Client: The target is a YopX protein domain-containing protein from Bacteroidota: MKTQSVWMSYDLGIKGDYPGLYKWLDTNEAKECGNSVTYFKYKFSSDVMTELINDLQENIEFKNGDRVYAIFKHKNNDGKISTVGKFIIGNRKASPWEGYAPIDEDILDQ

The starting design is a 69-residue minibinder: MERIIRFRYGGYTVRLRFFRDDDGNSNFDFEIDDDDYSPDDESPEFIRLIELLARMAFDGDDSALRLLR

Modelled complex:
């Protein structure tokens, strides 16, 4: 049994299964971590993303338009560990002004 | 179609990927390279980065990239 840090954000609609979500978060000992992000240590056997998705879907009644974004550690092909983020339920919505004046500088340095 | 943006924030190197998935929906993933084998996942800089990236994912607010400079 393996354990991994997971940061998870969610956006359920007004009819979302908040009781199911809050029970799941409490069962997994999730804590608030900054603004709008929850944090927990997740126990899994083989693949954290697949097991997390199945676990959430078995315990929470997701509706159309519900979204969950998960952030977790991932071991790259070269053996380095990185933090990756992606939607595990739902997808990104475009803002209403997307495409009018895209803000994209290929070189963004600190 | 995809768009990749790379930048540094604190001690972190970040790669963002904006793409359309197979269903034609907008989507967004990212990767943060950790400097060491034991990354500091409680540092204020890391937590702020996670919050900014989550905001870009949900709100579609790409102007948040300017806050990372």

How does it sit?

Consultant: The binder's third strand pairs with the target backbone at T83, G85 and R92. Its first helix lies across the target's sheet, with F46 and I50 against target W7, and A57 and F58 against target Y69 and F87. All structures and binding effects here are computed and would need experiments to confirm them.

Client: Take F28L with A57G. Binder F28 rests against target Y69 and R92, and A57 against Y69 and F87.

Consultant: This variant scores below the start. Both smaller residues only graze the target, so lost packing is a likely cause.

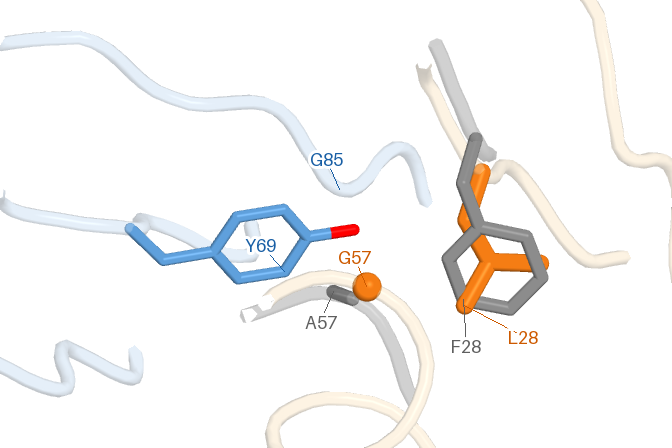
F28L and A57G by target Y69 and G85, with the old binder laid onto the new pose (old side chains gray, new orange, target blue). Throughout, dashed lines are the polar contacts of just the one model drawn; only those that persist from model to model count as bonds in the text.

Client: What about S26P, F28M, P39M and R66N? Besides F28, only S26 meets the target, pairing backbones with R92.

Consultant: The score is about level. P26 keeps the pairing and touches target A94, while M28 retains only a backbone hydrogen bond to Y69. The ring at 28 seems dispensable.

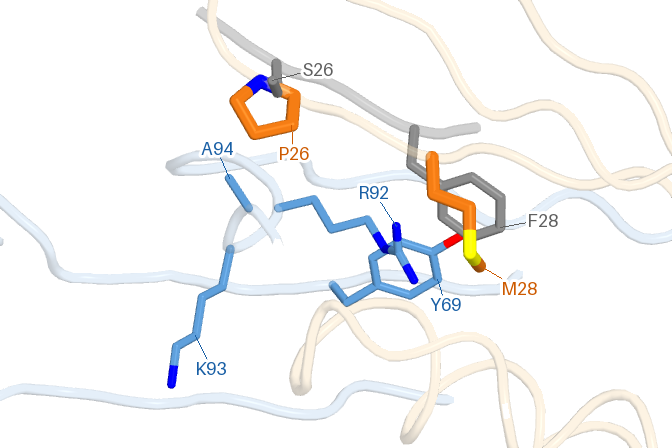
F28M and S26P near target Y69, R92, K93 and A94.

Client: And Y9N, F28V, D41R and A57S? Y9 is off the interface, F28 and A57 share target Y69, and loop residue D41 contacts target S5 and W7.

Consultant: Predicted binding hardly changes. V28 meets target F87 and R92, and S57 hydrogen-bonds to Y69, perhaps offsetting the contacts lost at 41. Ties are not carried forward, so the start stands.

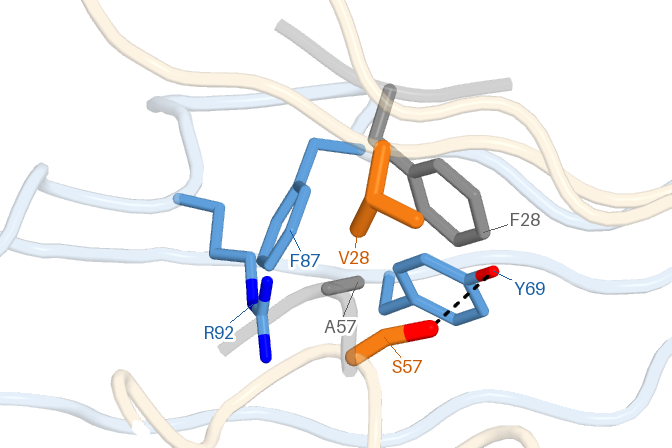
F28V and A57S beside target Y69, F87 and R92.

Client: Consider L16I, S26D, D34V and R66D. S26 pairs with target R92, loop residue D34 forms a salt bridge with target K73, and the others make no steady contact.

Consultant: The set is predicted to weaken binding. Both the pairing and the salt bridge disappear, and either loss could be responsible.

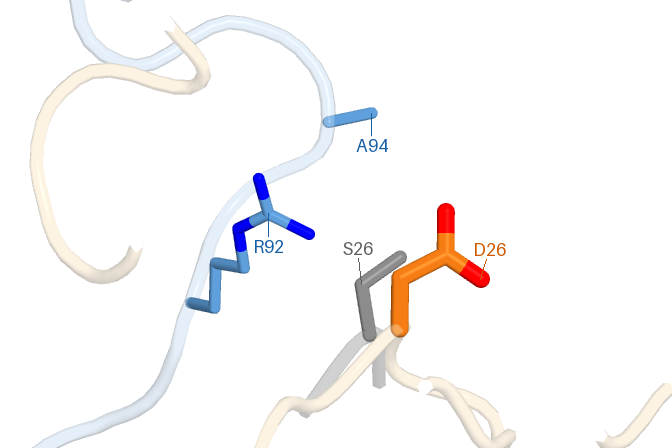
S26D near target R92 and A94.

Client: How about R6E, I32E, I50F and E51R? R6 is off the interface. I32 pairs with target T83, I50 touches W7 and I71, and E51 meets the target's G34–N35 loop.

Consultant: It scores far below the start, and no reliable bound arrangement emerges. Charge or bulk at nonpolar contacts may be disruptive, as may the charge reversal at 51, but their effects cannot be separated.

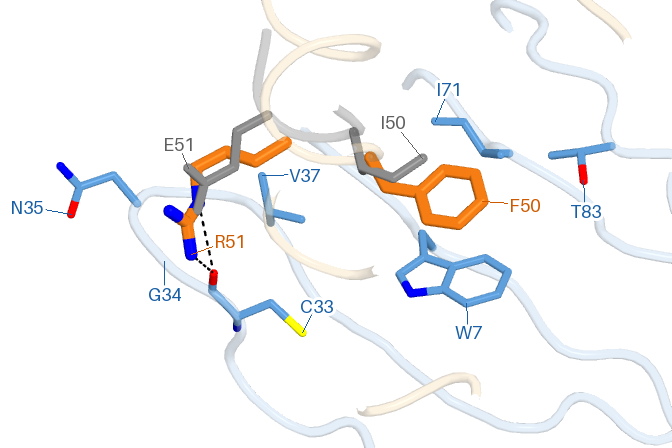
I50F and E51R with target W7, G34, N35 and I71.

Client: And R3Y, F7Y, M56Q and L68R? Only M56, in the first helix, contacts the target, through a backbone bond to R92.

Consultant: This roughly ties with the start. Q56 keeps that bond, which probably depends little on the side chain.

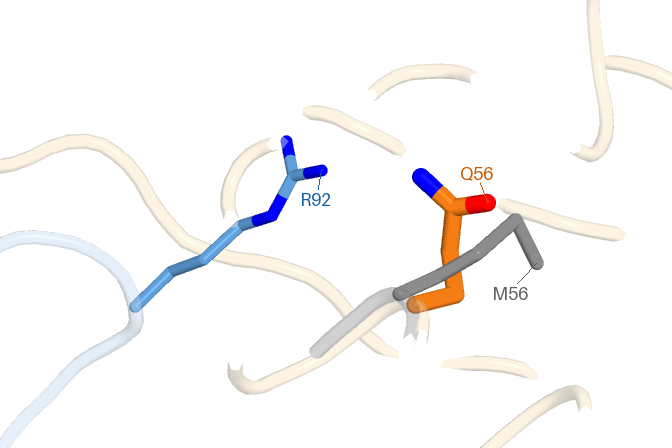
M56Q by target R92, with the old binder laid onto the new pose.

Client: What of F30Y with A57L? Strand residue F30 sits among target Y69, I71, V84 and G85, and A57 also touches Y69.

Consultant: The pair is far inferior by the score, and the binder cannot be placed with confidence. Both substitutions add bulk around target Y69, so crowding is plausible.

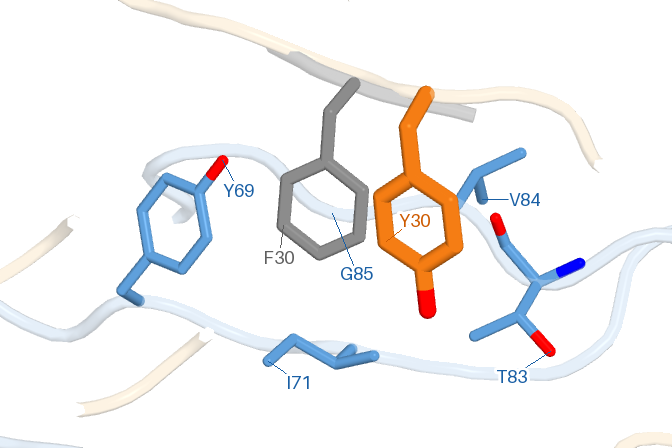
F30Y among target Y69, I71, V84 and G85, with the variant laid onto the earlier design's pose.

Client: Take F18I with F28Q. These rings, on the second and third strands, both lie against target R92.

Consultant: This is predicted to bind better and becomes the best design so far. Both new residues still touch R92, and Q28 hydrogen-bonds to it. Binder S26 gains a bond to R92 too, while M56 and D62 lose their links. An amide can accept a hydrogen bond from arginine, which may help, though I18 could share the credit.

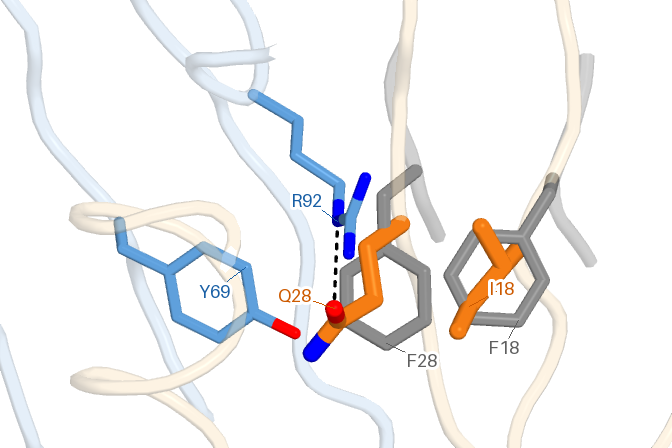
F28Q and F18I beside target Y69 and R92.

Client: What do R48Y and D62N do on that background? Neither helical residue has a steady target contact there.

Consultant: They are predicted to strengthen binding, and both carry forward. N62 hydrogen-bonds to target R92, while Y48 stays off the interface. The new bond is a plausible contributor, although contacts also shift elsewhere.

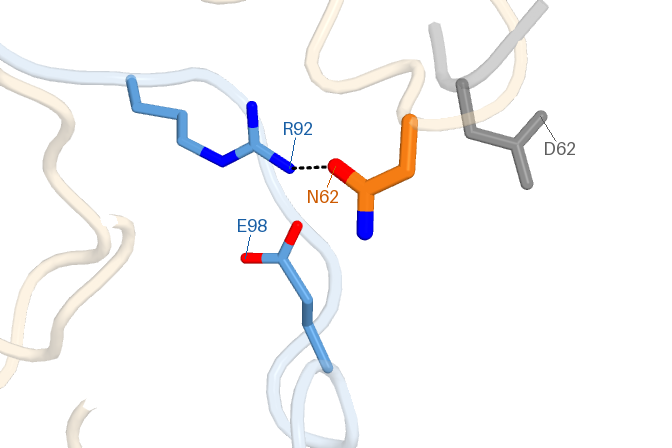
D62N near target R92 and E98.

Client: Consider M1Q, D34Y, I50T and N62K. In that order, the old residues contact target G99, the I81 backbone, W7 and R92.

Consultant: The variant scores below the best design so far. Y34 settles against target I81 and S82, but Q1 leaves G99, T50 trades W7 for I71, and K62 loses R92. Lysine is probably a poor neighbor for that positive arginine.

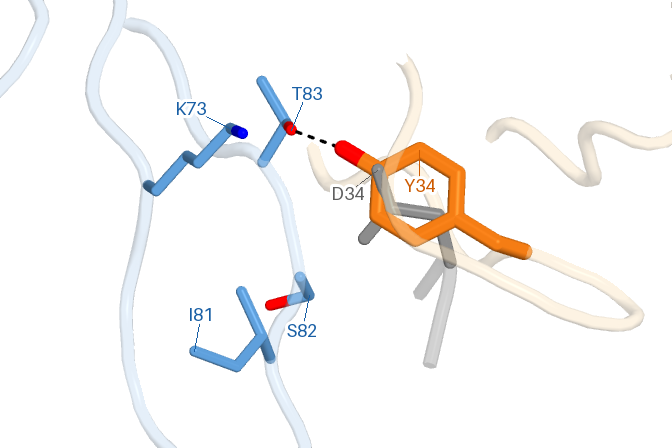
D34Y with target K73, I81, S82 and T83.

Client: And F46N, R55G, F58Y and L65F? F46 covers target W7 and T83, R55 grazes S36, and L65 touches I107. F58 nestles among target S9, Y10, D11, R67, Y69 and F87.

Consultant: Predicted binding is worse. Y58 adds hydrogen bonds within its pocket, but N46 scarcely reaches target W7. The lost aromatic packing may outweigh those bonds.

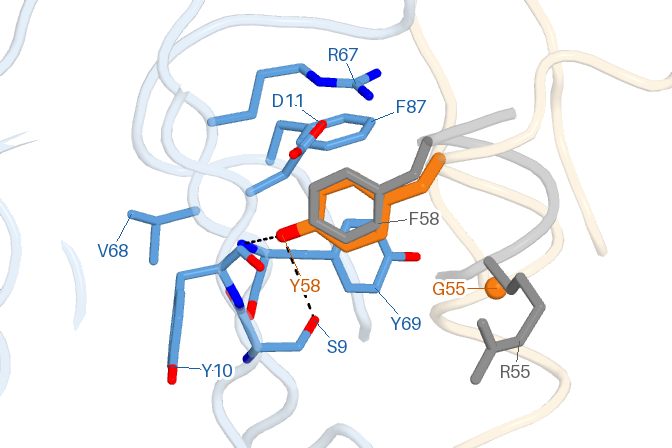
F58Y and R55G with target S9, Y10, D11, R67, Y69 and F87.

Client: How about I18L and E51D? I18 touches target R92, and E51 hydrogen-bonds to target N35 and S36.

Consultant: The score barely moves, so neither is kept. L18 eases away from R92, while D51 still bonds to that loop, suggesting that a shorter acid can serve.

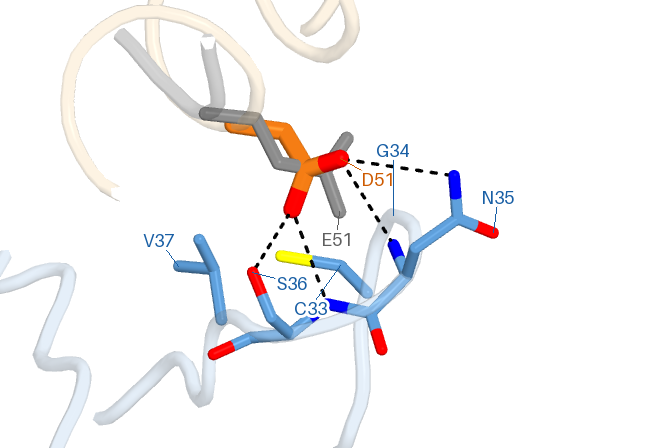
E51D beside target G34, N35, S36 and V37.

Client: What about D61P and L65F? Loop residue D61 skims target R92, and L65, in the second helix, meets target I107.

Consultant: They are inferior by the score. F65 adds contact with target I103, but binder M1 and R3 leave G99, and I18 leaves R92. Those wider losses may cancel more than the local gain.

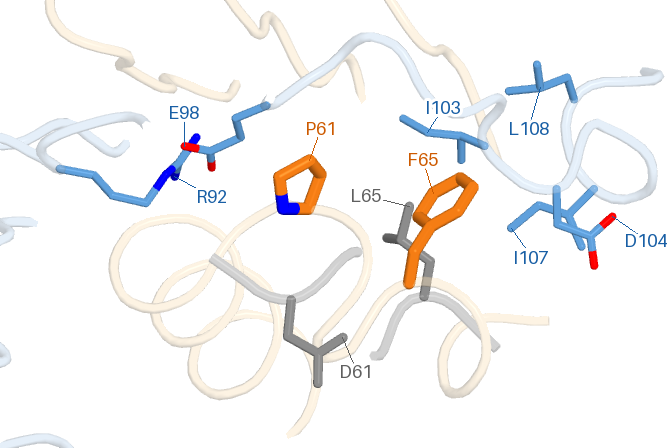
L65F and D61P near target R92, I103 and I107.

Client: Take N27P, Y37Q, A54L and D59Y. Strand residue N27 touches target N91, helix residues A54 and D59 meet Y69 and brush K93 respectively, and Y37 has no steady partner.

Consultant: This is predicted to bind far worse. P27 only skims N91, while L54 reaches target Y69 and I71. Proline lacks a backbone NH and may distort the strand, or leucine may be too large here.

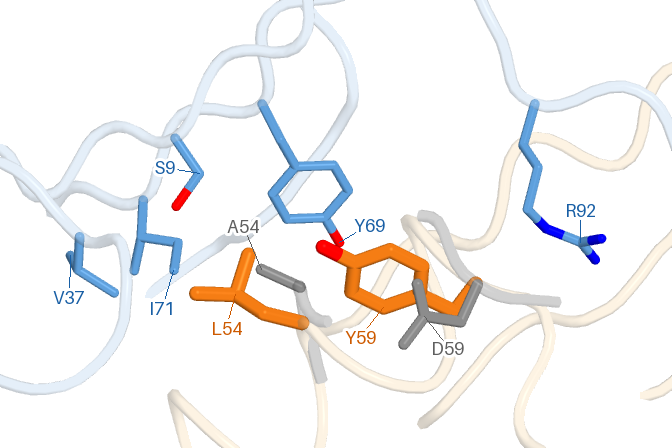
A54L and D59Y with target Y69, I71 and R92.

Client: And Y12M, N25V, N27Q and A54V? Y12 is off the interface, N25 and N27 touch target N91, and A54 touches target Y69.

Consultant: This variant is superior by the score and becomes the best design so far. V25 and Q27 keep N91, Q27 bonds to the target G90 backbone, and V54 stays on Y69. Glutamine's reach and valine's modest extra bulk at 54 may help, but neither is isolated.

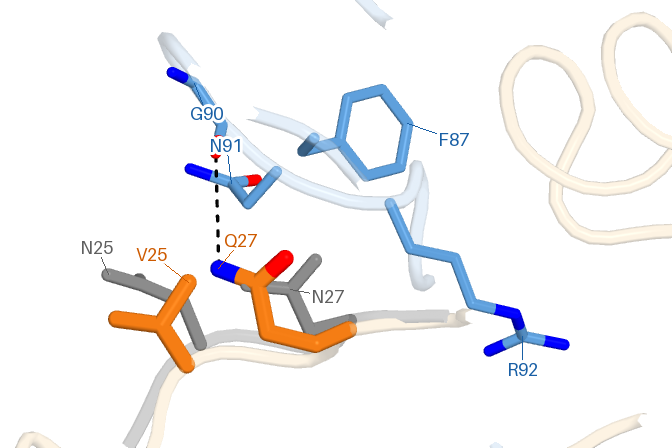
N27Q and N25V by target F87, G90, N91 and R92.

Client: What of S26D with D29E? S26 hydrogen-bonds to target R92, and D29, on the same strand, rests against target K86.

Consultant: The pair is predicted to weaken binding. E29 keeps K86, and D26 keeps the backbone pairing but loses serine's additional bond. Neighboring strand contacts rearrange. Both variants containing D26 score lower, hinting that aspartate fits poorly despite the nearby positive charge.

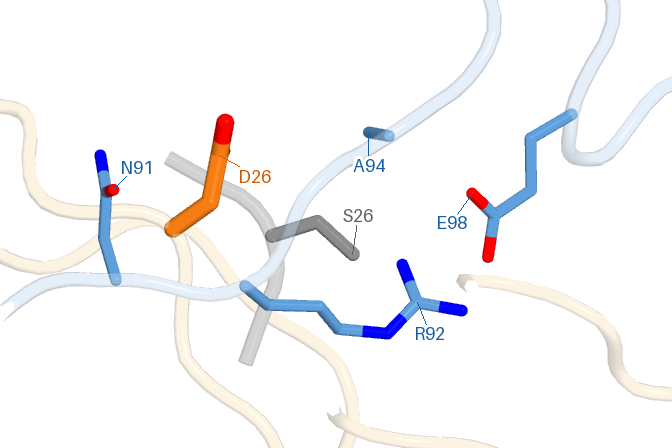
S26D among target N91, R92, A94 and E98.

Client: Consider E51G, F58L, L65Y and R69M. E51 bonds to target N35 and S36, F58 fills its pocket, and the others currently lack steady contacts.

Consultant: It scores below the best design so far. G51 loses the loop bonds, and L58 retains only target R67 and F87. Trimming either side chain could explain the drop.

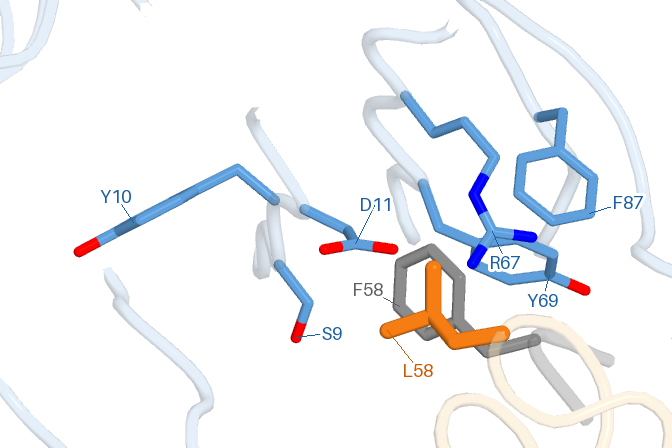
F58L with target S9, Y10, D11, R67, Y69 and F87.

Client: How about S26A and Y37P? S26 bonds to target R92, while Y37 sits in a loop without steady contact.

Consultant: Predicted binding is essentially unchanged, and neither is adopted. A26 preserves the backbone pairing, so serine's hydroxyl appears optional.

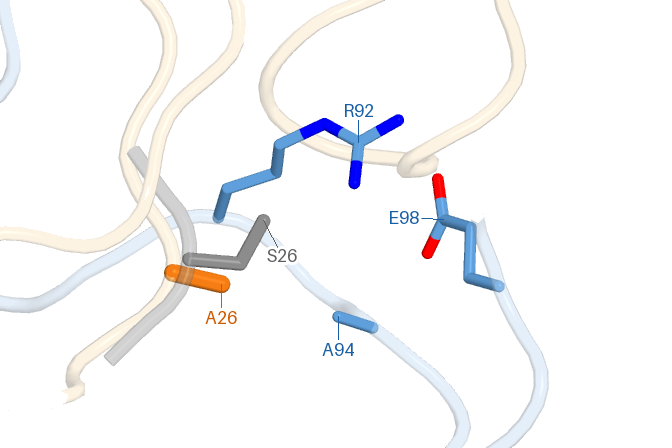
S26A near target R92, A94 and E98.

Client: And F46Y with F58Y? F46 lies on target W7 and T83, and F58 in the pocket beside target Y69.

Consultant: This scores far below the best design so far. Y46 hydrogen-bonds to target T83, and Y58 to the S9 backbone, while losing packing against S9 and Y10. Accommodating the hydroxyls may cost more than their bonds repay.

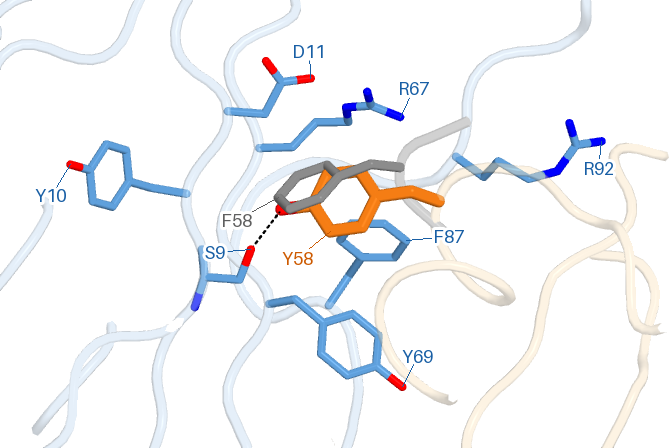
F58Y among target S9, Y10, D11, R67, Y69 and F87.

Client: Which design is best overall?

Consultant: The one combining Y12M, F18I, N25V, N27Q, F28Q, R48Y, A54V and D62N. It scores far above the start, with a confidently predicted interface: MERIIRFRYGGMTVRLRIFRDDDGVSQQDFEIDDDDYSPDDESPEFIYLIELLVRMAFDGDNSALRLLR

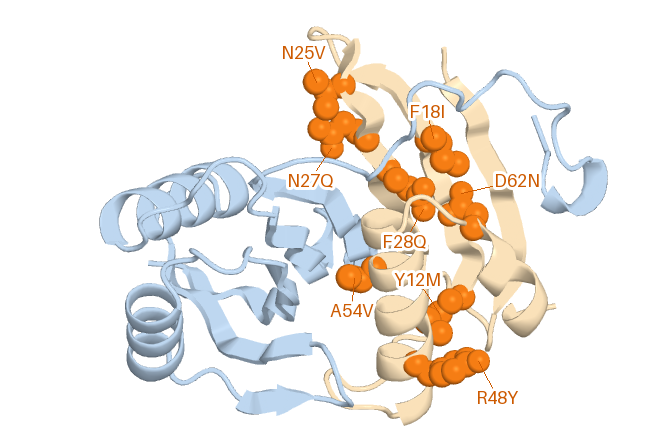
The final complex, with the target pale blue, the binder pale orange and side chains that differ from the start as orange spheres.

Client: What does this target want from a binder?

Consultant: The predictions favor a strand that pairs with the target backbone through binder positions 26, 30 and 32, backed by a largely nonpolar helix face. That means phenylalanine at 30, 46 and 58, isoleucine at 32 and 50, valine at 54, and alanine or serine at 57. An acid at 51 suits the target's N35–S36 loop. Around target G90 to R92, they favor neutral amides at binder 27, 28 and 62, with serine, alanine or proline tolerated at 26.

Since the substitutions come in groups, each preference is an inference. On that basis, the predictions argue against aspartate at 26, proline at 27, lysine at 62, leucine at 54 or 57, aromatic rings at 65, and shrinking the three key phenylalanines or turning them into tyrosines.